Mutating a minibinder against a Campylobacterales response regulator

The target was a two-component transcriptional regulator of the winged helix family from Campylobacterales.

Target sequence: MSTYTTRVLLVEDEEVARKTLSFYLNTIFDEVVVASDGQEGINFYKESFNNDRCFDLVLTDIKMPNKDGIEMIDEILEIVPDQKFIIVSAHKNEEDLLKLINLKVLGYFVKPLNVDDMMDMLQKANDELISAKKDSKEDDSPLVLNNTYTYNRARSLLYKDGLSVKLSKKESQILEVLIKNLGEVVSVERFKEDVWGDLTTNDSAFRTVMKRLKDKIIDDDFIISQKGYGYIIELPYM

Starting binder sequence: MSESDKIYKIIIKYFEGNEERLKEFAEKLLKELKPELPPRAVDILEEAYNTGDYDGLIAQFLWAISSGKIFDVFLEFIKEQ

Computed backbone of the complex, before any changes:
């Protein structure tokens, strides 16, 4: 068993497929939670999220008979924008491929499922999940920012009193830069380069997003402005 | 409900409360149908058998092979009883 563990949510409405896929997933991943429809899937997802035990991977069919698969994915992405998926589809050329570009898909599998192909894809996905955790050198335990806010480094998620704080992509990226550089002043130029990819970006764009981020943490602000130099997160126990 | 799900429920209901007969049916499936499967699938099925997951083994057969063939083996099994 590796030093890093992987946790998967399987959503499948057909019992034979669900039992079979669950068995295969358990031979590769460290923990598998199984849901029989999209509503159960989102309920399990939310429960795990609220307990700070996020899923590394969600394996689901997009086209389930009750139309819950797409709605479930959308709800999950509102909670964890970078959630990773393996998508199982009946058709290779579905327009769902355009949507998959934005889903951070670790694998795309077309029915009918071949055991060897499926096991190879699942093993590759687990290897990629473990590699990503090893490269980050983080665990899933929360980083305590102050008495009110905690941060999950593996998922780039902010919590207020244990409840998620919805951040835009740019807000989340700014916060991630600060967390990666705890105790260091980060200049406006570094934010422009790391978040906007271009030093010629207008300072006003950065200041607008930073203000929106600080408004969301106003109850116990942990981002210190260093006038003329940039911004810093400095933890009391560092 | 899929044909596989219907057949699965019939088979599992028949063996409800009788683990020994369920195990014997799983052995029959392995003996008769594992030549139709690639080696990796056989290894996975044998692991299910060795760990006592006979209902999981049956589900895997229904998923990997024709549900009609699995049901034919089931009917043959209960006829022999």
């Amino acid at each position: 068993m590796s030093t890093y563990t992987t946790r998967v949510l399987l959503v499948e409405d057909e019992e034979v497929a669900r039992k079979t896929l669950s068995f295969y997933l358990n031979t590769i991943f460290d923990e598998v939670v199984v849901a029989s429809d999209g509503q159960e899937g989102i309920n399990f997802y939310k429960e795990s999220f609220n307990n700070d035990r996020c899923f590394d991977l969600v394996l689901t069919d997009i086209k389930m008979p009750n139309k819950d698969g797409i709605e479930m994915i959308d709800e999950i992405l509102e909670i964890v924008p970078d959630q990773k998926f393996i998508i199982v589809s009946a058709h290779k050329n579905e327009e769902d491929l355009l949507k998959l570009i934005n889903l951070k898909v670790l694998g795309y599998f077309v029915k009918p499922l071949n055991v060897d192909d499926m096991m190879d894809m699942l093993q590759k996905a687990n290897d990629e999940l473990i590699s990503a955790k090893k490269d980050s050198k983080e665990d899933d335990s929360p980083l305590v920012l102050n008495n009110t806010y905690t941060y999950n480094r593996a998922r780039s998620l902010l919590y207020k009193d244990g409840l998620s704080v919805k951040l835009s992509k740019k807000e989340s990226q700014i916060l991630e830069v600060l967390i990666k550089n705890l105790g260091e002043v980060v200049s406006v130029e570094r934010f422009k380069e790391d978040v906007w990819g271009d030093l010629t970006t207008n300072d006003s764009a950065f200041r607008t997003v930073m203000k929106r981020l600080k408004d969301k943490i106003i109850d116990d602000d942990f981002i210190i402005s260093q006038k003329g130099y940039g911004y810093i997160i400095e933890l009391p126990y560092m | 409900m899929s044909e596989s799900d219907k057949i699965y429920k019939i088979i599992i209901k028949y063996f409800e409360g009788n683990e020994e007969r369920l195990k014997e049916f799983a052995e029959k499936l392995l003996k008769e149908l594992k030549p139709e499967l690639p080696p990796r699938a056989v290894d996975i099925l044998e692991e299910a058998y060795n760990t006592g997951d006979y209902d999981g083994l049956i589900a895997q057969f229904l998923w990997a092979i024709s549900s009609g063939k699995i049901f034919d083996v089931f009917l043959e099994f209960i006829k022999e009883q």

All structures and outcomes described here are computed predictions, plausible but untested by experiment.

The first trial introduced S4R/A59L into the binder and was predicted to weaken binding. The binder's S4, in helix 1, had rested against target V16, while A59, in helix 4, had touched target V16 and K19 and made a backbone hydrogen bond to T20. The variant could not be placed reliably on the target. Larger side chains may not have fitted where the two proteins came so close, and the starting design remained the incumbent, the best design so far.

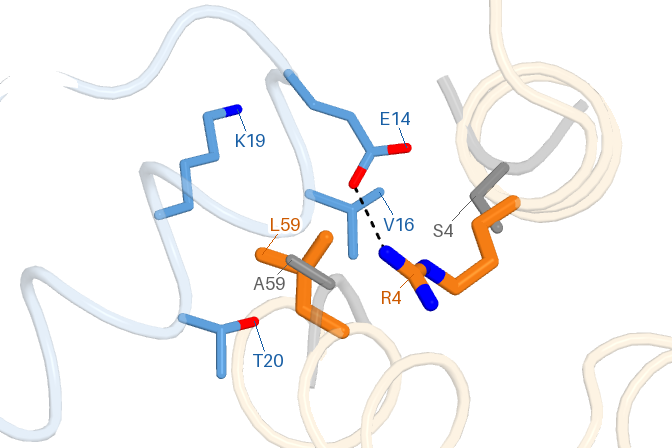
S4R/A59L near target E14, V16, K19 and T20, with old side chains in gray, new ones in orange and target residues in blue. Dashes in these pictures mark polar contacts in a single prediction; the text goes by what most predictions agree on, which may be fewer bonds.

With I44L/Q60M in trial 2, computed binding went up sharply. In binder helix 3, L44 met the same target residues as the isoleucine had: F23, Y24 and M119. In helix 4, M60 kept the glutamine's contacts with target T20 and F23, reached Y24 as well, and gained a backbone hydrogen bond to T20. A flexible, nonpolar methionine plausibly suited these aromatic rings better than a polar amide, although the leucine's shape may also have helped. Both mutations were carried forward.

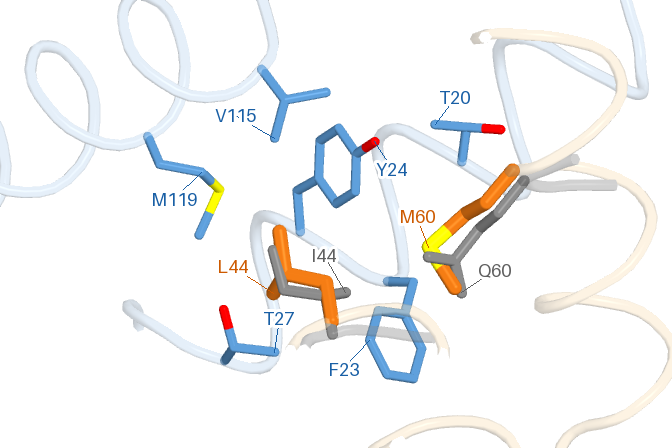
I44L/Q60M among target T20, F23, Y24 and M119.

Trial 3 tested Y8Q/A48G, and predicted binding was greatly reduced. The binder's Y8 had lain across target E15, V16 and K19, and its A48 had touched target F23. No dependable binding arrangement emerged for the variant. Glutamine lacks the broad ring of tyrosine, and glycine both removes a methyl group and tends to loosen a helix, so either could have been responsible. Neither was kept.

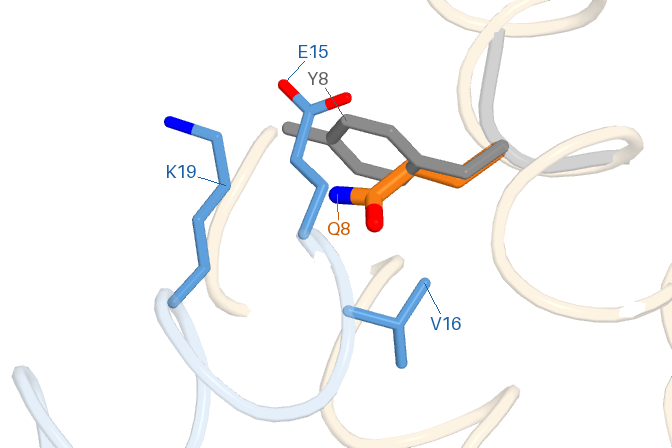
Y8Q, overlaid on the earlier design's pose, beside target E15, V16 and K19.

R40L/L44A, in trial 4, was predicted to diminish binding severely. The binder's R40 had contacted target D116 and M119 and formed a salt bridge with D120, whereas L40 touched only M119. Binder A44 still met target F23 and Y24 but fell short of M119. Elsewhere, binder A41 lost contact with target V115, and binder S2 gained a hydrogen bond to target E14. Shortening residue 44 may have left a gap over the target's hydrophobic surface, on top of the losses at position 40. The incumbent stayed.

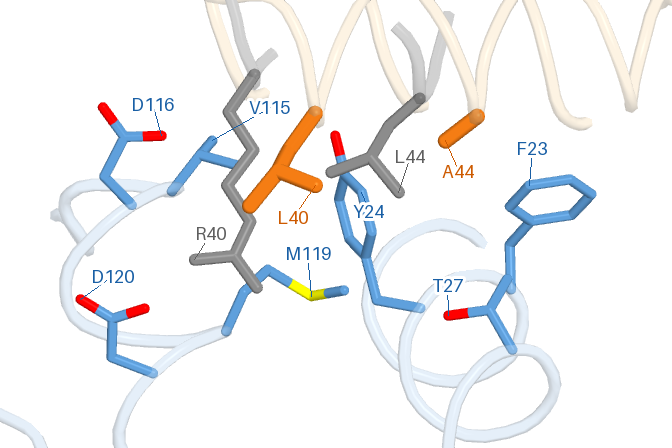
R40L/L44A with target F23, Y24, V115, D116, M119 and D120.

The S2N/L30I variant of trial 5 was predicted to bind more weakly. In a binder loop, S2 had only grazed target E14, and N2 formed a hydrogen bond with it. However, binder D5 no longer rested on E14, and binder A41 parted from target V115. Binder position 30, in helix 2, had no lasting contact with the target before or after, so any effect there was presumably indirect. An exposed hydrogen bond competes with water and often adds little. The pair was dropped.

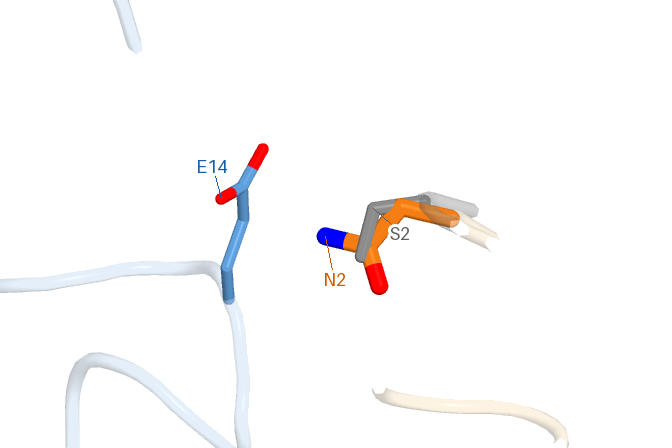
S2N next to target E14.

Trial 6 combined R40L/A64N and was predicted to strengthen binding. The binder's L40 gave up the salt bridge to target D120 but stayed against D116 and M119. In binder helix 4, where A64 had made no consistent contact, N64 formed a hydrogen bond to target Y24, whose hydroxyl offers a polar partner on an otherwise oily surface. This variant became the incumbent. Since R40L had now appeared in an improved design, L44A looked the likelier cause of the decline in trial 4, though neither was tested alone.

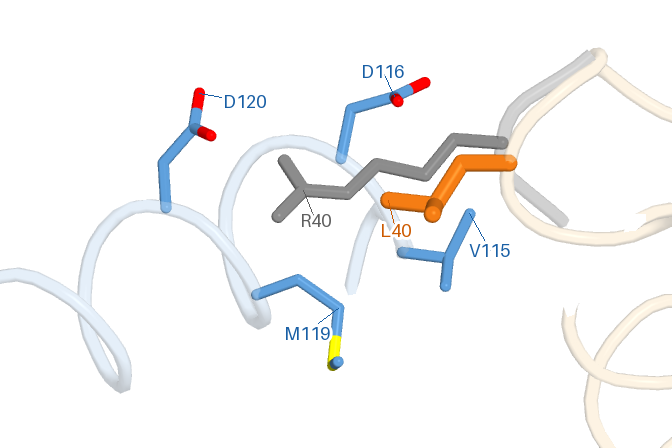
R40L beside target V115, D116, M119 and D120.

After K9E/W63F in trial 7, predicted binding was essentially unchanged. The binder's K9 had formed a salt bridge with target E15, and E9 instead put a negative charge near that glutamate. Binder F63 retained the tryptophan's contacts with target A17, T20 and L113, and exchanged L21 for V16. The smaller aromatic ring seemed an adequate substitute, and the charge reversal carried no evident cost, although opposing effects could have cancelled. The incumbent was retained.

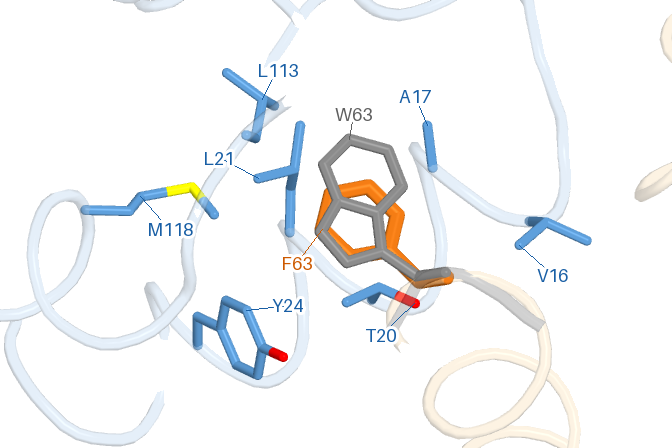
W63F among target V16, A17, T20, L21 and L113.

In trial 8, M60F/L62V sent computed binding steeply down. The binder's M60 had fitted against target T20, F23 and Y24, and its L62 against target V16, but the variant's position on the target was too uncertain to read contacts from. A rigid phenyl ring may have been unable to follow the methionine's path. Valine, being shorter than leucine and less comfortable in a helix, could also have done harm. Both were discarded.

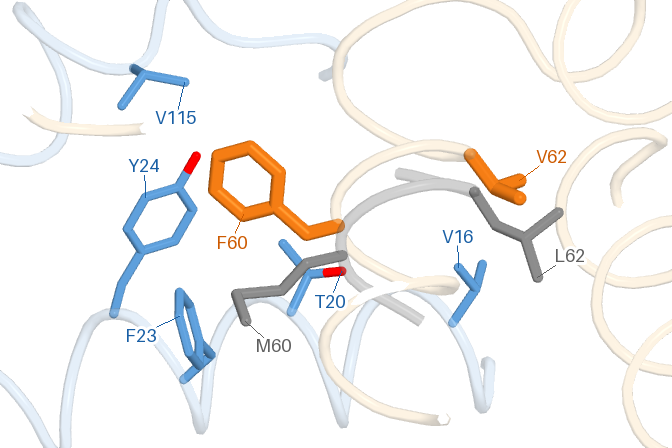
M60F/L62V near target V16, T20, F23 and Y24.

Trial 9 brought in K9E/L62D, and the variant was predicted to bind far more weakly. It yielded no trustworthy complex, where the incumbent had paired binder K9 with target E15 and binder L62 with target V16. Because K9E had been tolerated in trial 7, suspicion fell mainly on the aspartate: a charged group is costly to strip of water and is a poor partner for valine. The incumbent stood.

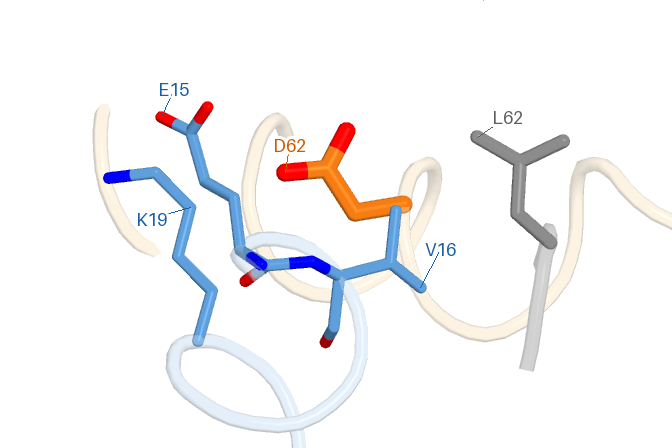
L62D, superimposed on the earlier design's pose, with target E15, V16 and K19.

K9E/G56S followed in trial 10 and was predicted to boost binding. Binder position 9 lost its salt bridge to target E15 and no longer engaged the target steadily. In binder helix 4, S56 touched target F23, which the glycine had not done. Serine may have helped by filling a little space beside the ring or by steadying the helix, though its share could not be separated from that of K9E. The salt bridge was evidently dispensable, and both mutations entered the incumbent.

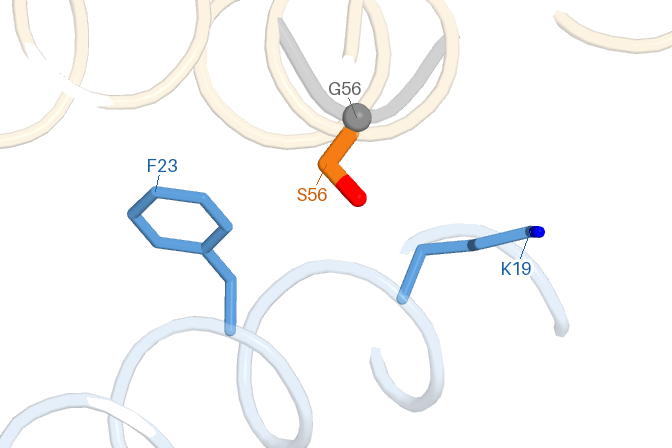
G56S beside target K19 and F23.

Trial 11, E19P/E46T, left predicted binding about where it was. Binder positions 19 and 46, in helices 2 and 3, made no persistent contact with the target with either the old or the new side chains. That was consistent with the neutral result, and the mutations were not adopted.

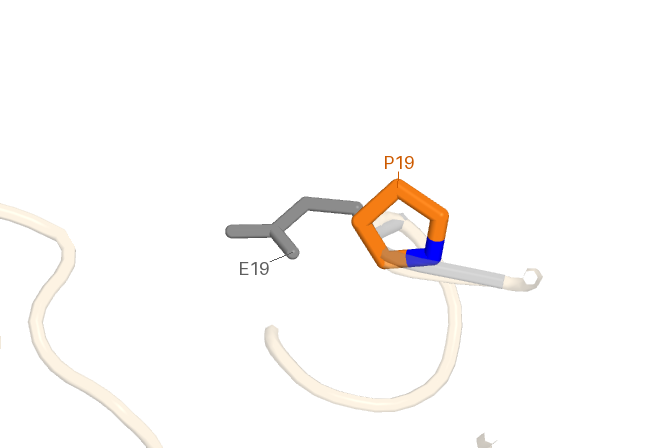
E19P on the binder, with no target residue near enough to be drawn.

For P38R/N64S in trial 12, computed binding went down by a wide margin. The binder's P38, in a loop, had brushed target V115 and D116, and its N64 had hydrogen-bonded to target Y24. The variant had no well-defined placement, so the cause remained open. Losing the proline may have relaxed the loop before helix 3, or serine may have been too short to reach the tyrosine. The incumbent was unaltered.

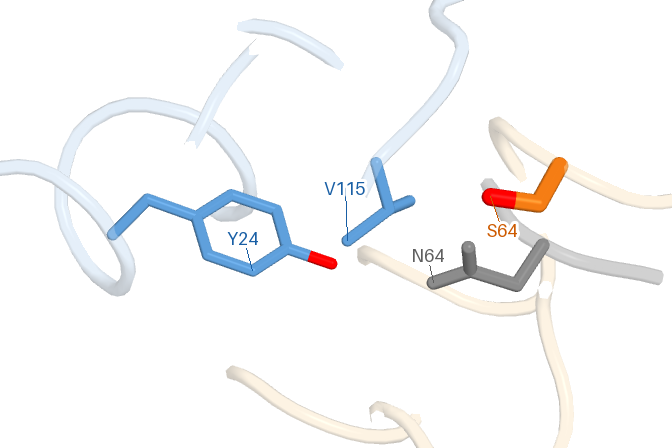
N64S near target Y24 and V115.

Trial 13 made the mutations L40W/W63S, which were predicted to weaken binding. The binder's W40 kept the leucine's contacts with target V115, D116 and M119, adding a backbone hydrogen bond to D116 and a hydrogen bond to D120. Binder L44 also reached target T27, and binder N64 reached target V115. Yet where binder W63 had covered target V16, A17, T20 and L113, S63 touched and hydrogen-bonded to T20 alone. The additions apparently failed to repay the loss of a large nonpolar surface, and the variant was set aside.

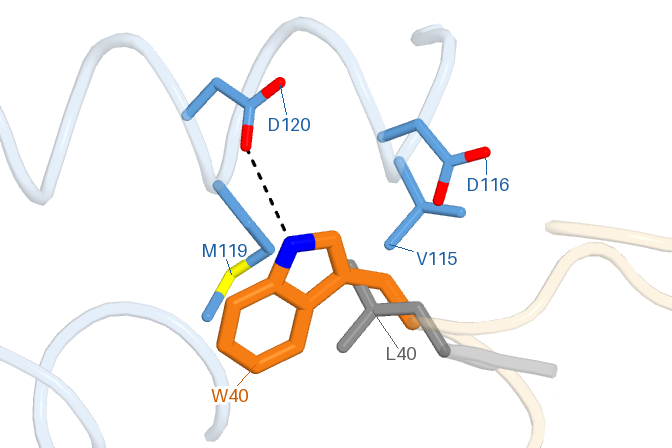
L40W with target V115, D116, M119 and D120.

With M60S/W63M in trial 14, predicted binding was much reduced. The binder's S60 made a backbone hydrogen bond to target T20 and a hydrogen bond to Y24, but lacked the methionine's packing against T20, F23 and Y24. Binder M63 held on to target T20 and L113 while losing V16 and A17. Contacts of binder L40 with target V115 and binder E47 with target F23 also disappeared. Again, polar bonds seemed a poor exchange for hydrophobic coverage, and neither mutation was kept.

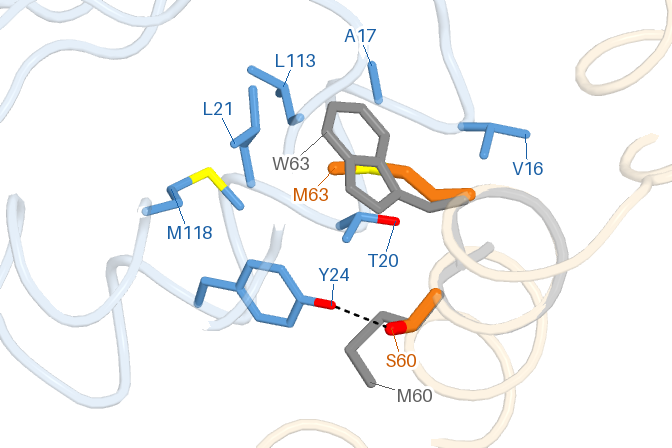
M60S/W63M among target V16, A17, T20, Y24 and L113.

Y8H/W63P, tested in trial 15, was predicted to diminish binding greatly. It replaced the binder's Y8, which had lain along target E15, V16 and K19, and its W63, which had spanned target V16, A17, T20 and L113. The variant could not be positioned with any certainty. Proline probably disturbed helix 4 as well as removing the large ring, and histidine offered less surface than tyrosine. The incumbent held.

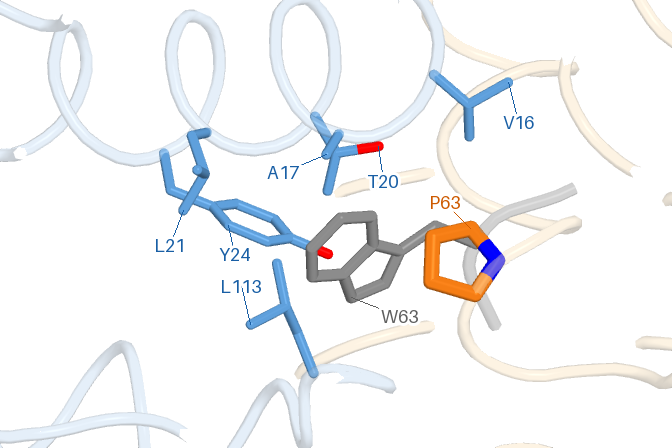
W63P near target V16, A17, T20 and L113.

In trial 16, the M60I/W63F variant was predicted to bind more weakly. The contacts did not explain this: binder I60 still met target T20, F23 and Y24, and binder F63 still met target V16, A17, T20 and L113. Given the neutral result with W63F in trial 7, the branched, stiffer isoleucine was the likelier source of a poorer fit. The pair was rejected.

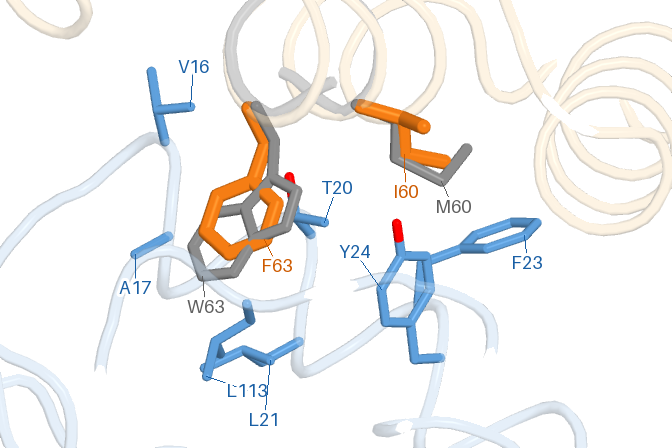
M60I/W63F with target V16, A17, T20, F23, Y24 and L113.

Trial 17 paired E19G/W63F, and computed binding hardly moved. Binder position 19 remained out of steady contact with the target, and binder F63 reproduced the tryptophan's contacts with target V16, A17, T20 and L113, although binder L40 slipped away from target V115. This supported the view that phenylalanine could stand in at position 63 and that M60I had been the liability in trial 16. The incumbent stayed in place.

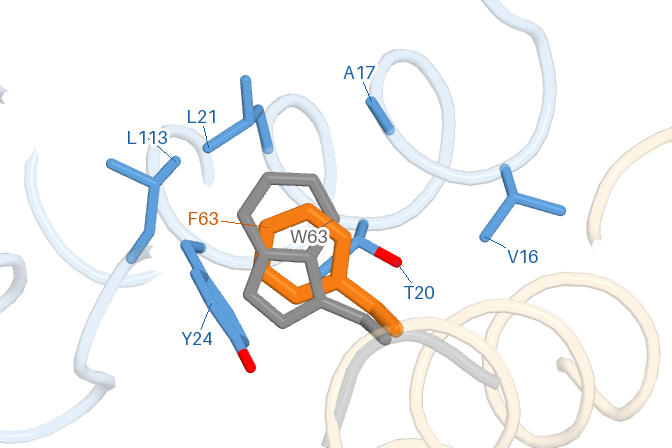
W63F beside target V16, A17, T20, Y24 and L113.

The best design overall was the one from trial 10, carrying K9E/R40L/I44L/G56S/Q60M/A64N. It was predicted to bind far more tightly than the starting design, with a confidently modelled interface.

Final binder sequence: MSESDKIYEIIIKYFEGNEERLKEFAEKLLKELKPELPPLAVDLLEEAYNTGDYDSLIAMFLWNISSGKIFDVFLEFIKEQ

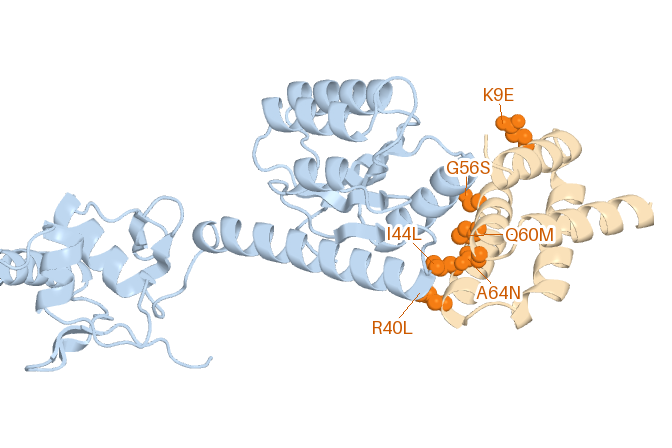
The whole final complex, with the target in pale blue, the binder in pale orange and side chains that differ from the start as orange spheres.

Taken together, the predictions favored a binder that covered the target's largely nonpolar surface at V16, A17, T20, F23, Y24, L113, V115 and M119. Because mutations came in pairs, the preferences at single positions were inferences. In binder helix 4, they pointed to a flexible methionine at 60, leucine at 62 and an aromatic ring, tryptophan or phenylalanine, at 63. Serine at 56 beside target F23 and asparagine at 64 bonded to target Y24 both accompanied gains. In binder helix 3, the favored design had leucines at 40 and 44 and alanine at 48. Around target V16, it kept the binder's small S4 and A59, its aromatic Y8, and D5, which was never varied but hydrogen-bonded to the backbone of target E15 and V16.

The predictions disfavored variants that enlarged binder positions 4 and 59, shrank 8, 44 or 48, put a rigid, branched or small polar residue at 60, shortened or charged 62, or removed the aromatic ring at 63. Salt bridges to target E15 and D120 could be given up, and extra hydrogen bonds did not make up for lost hydrophobic packing.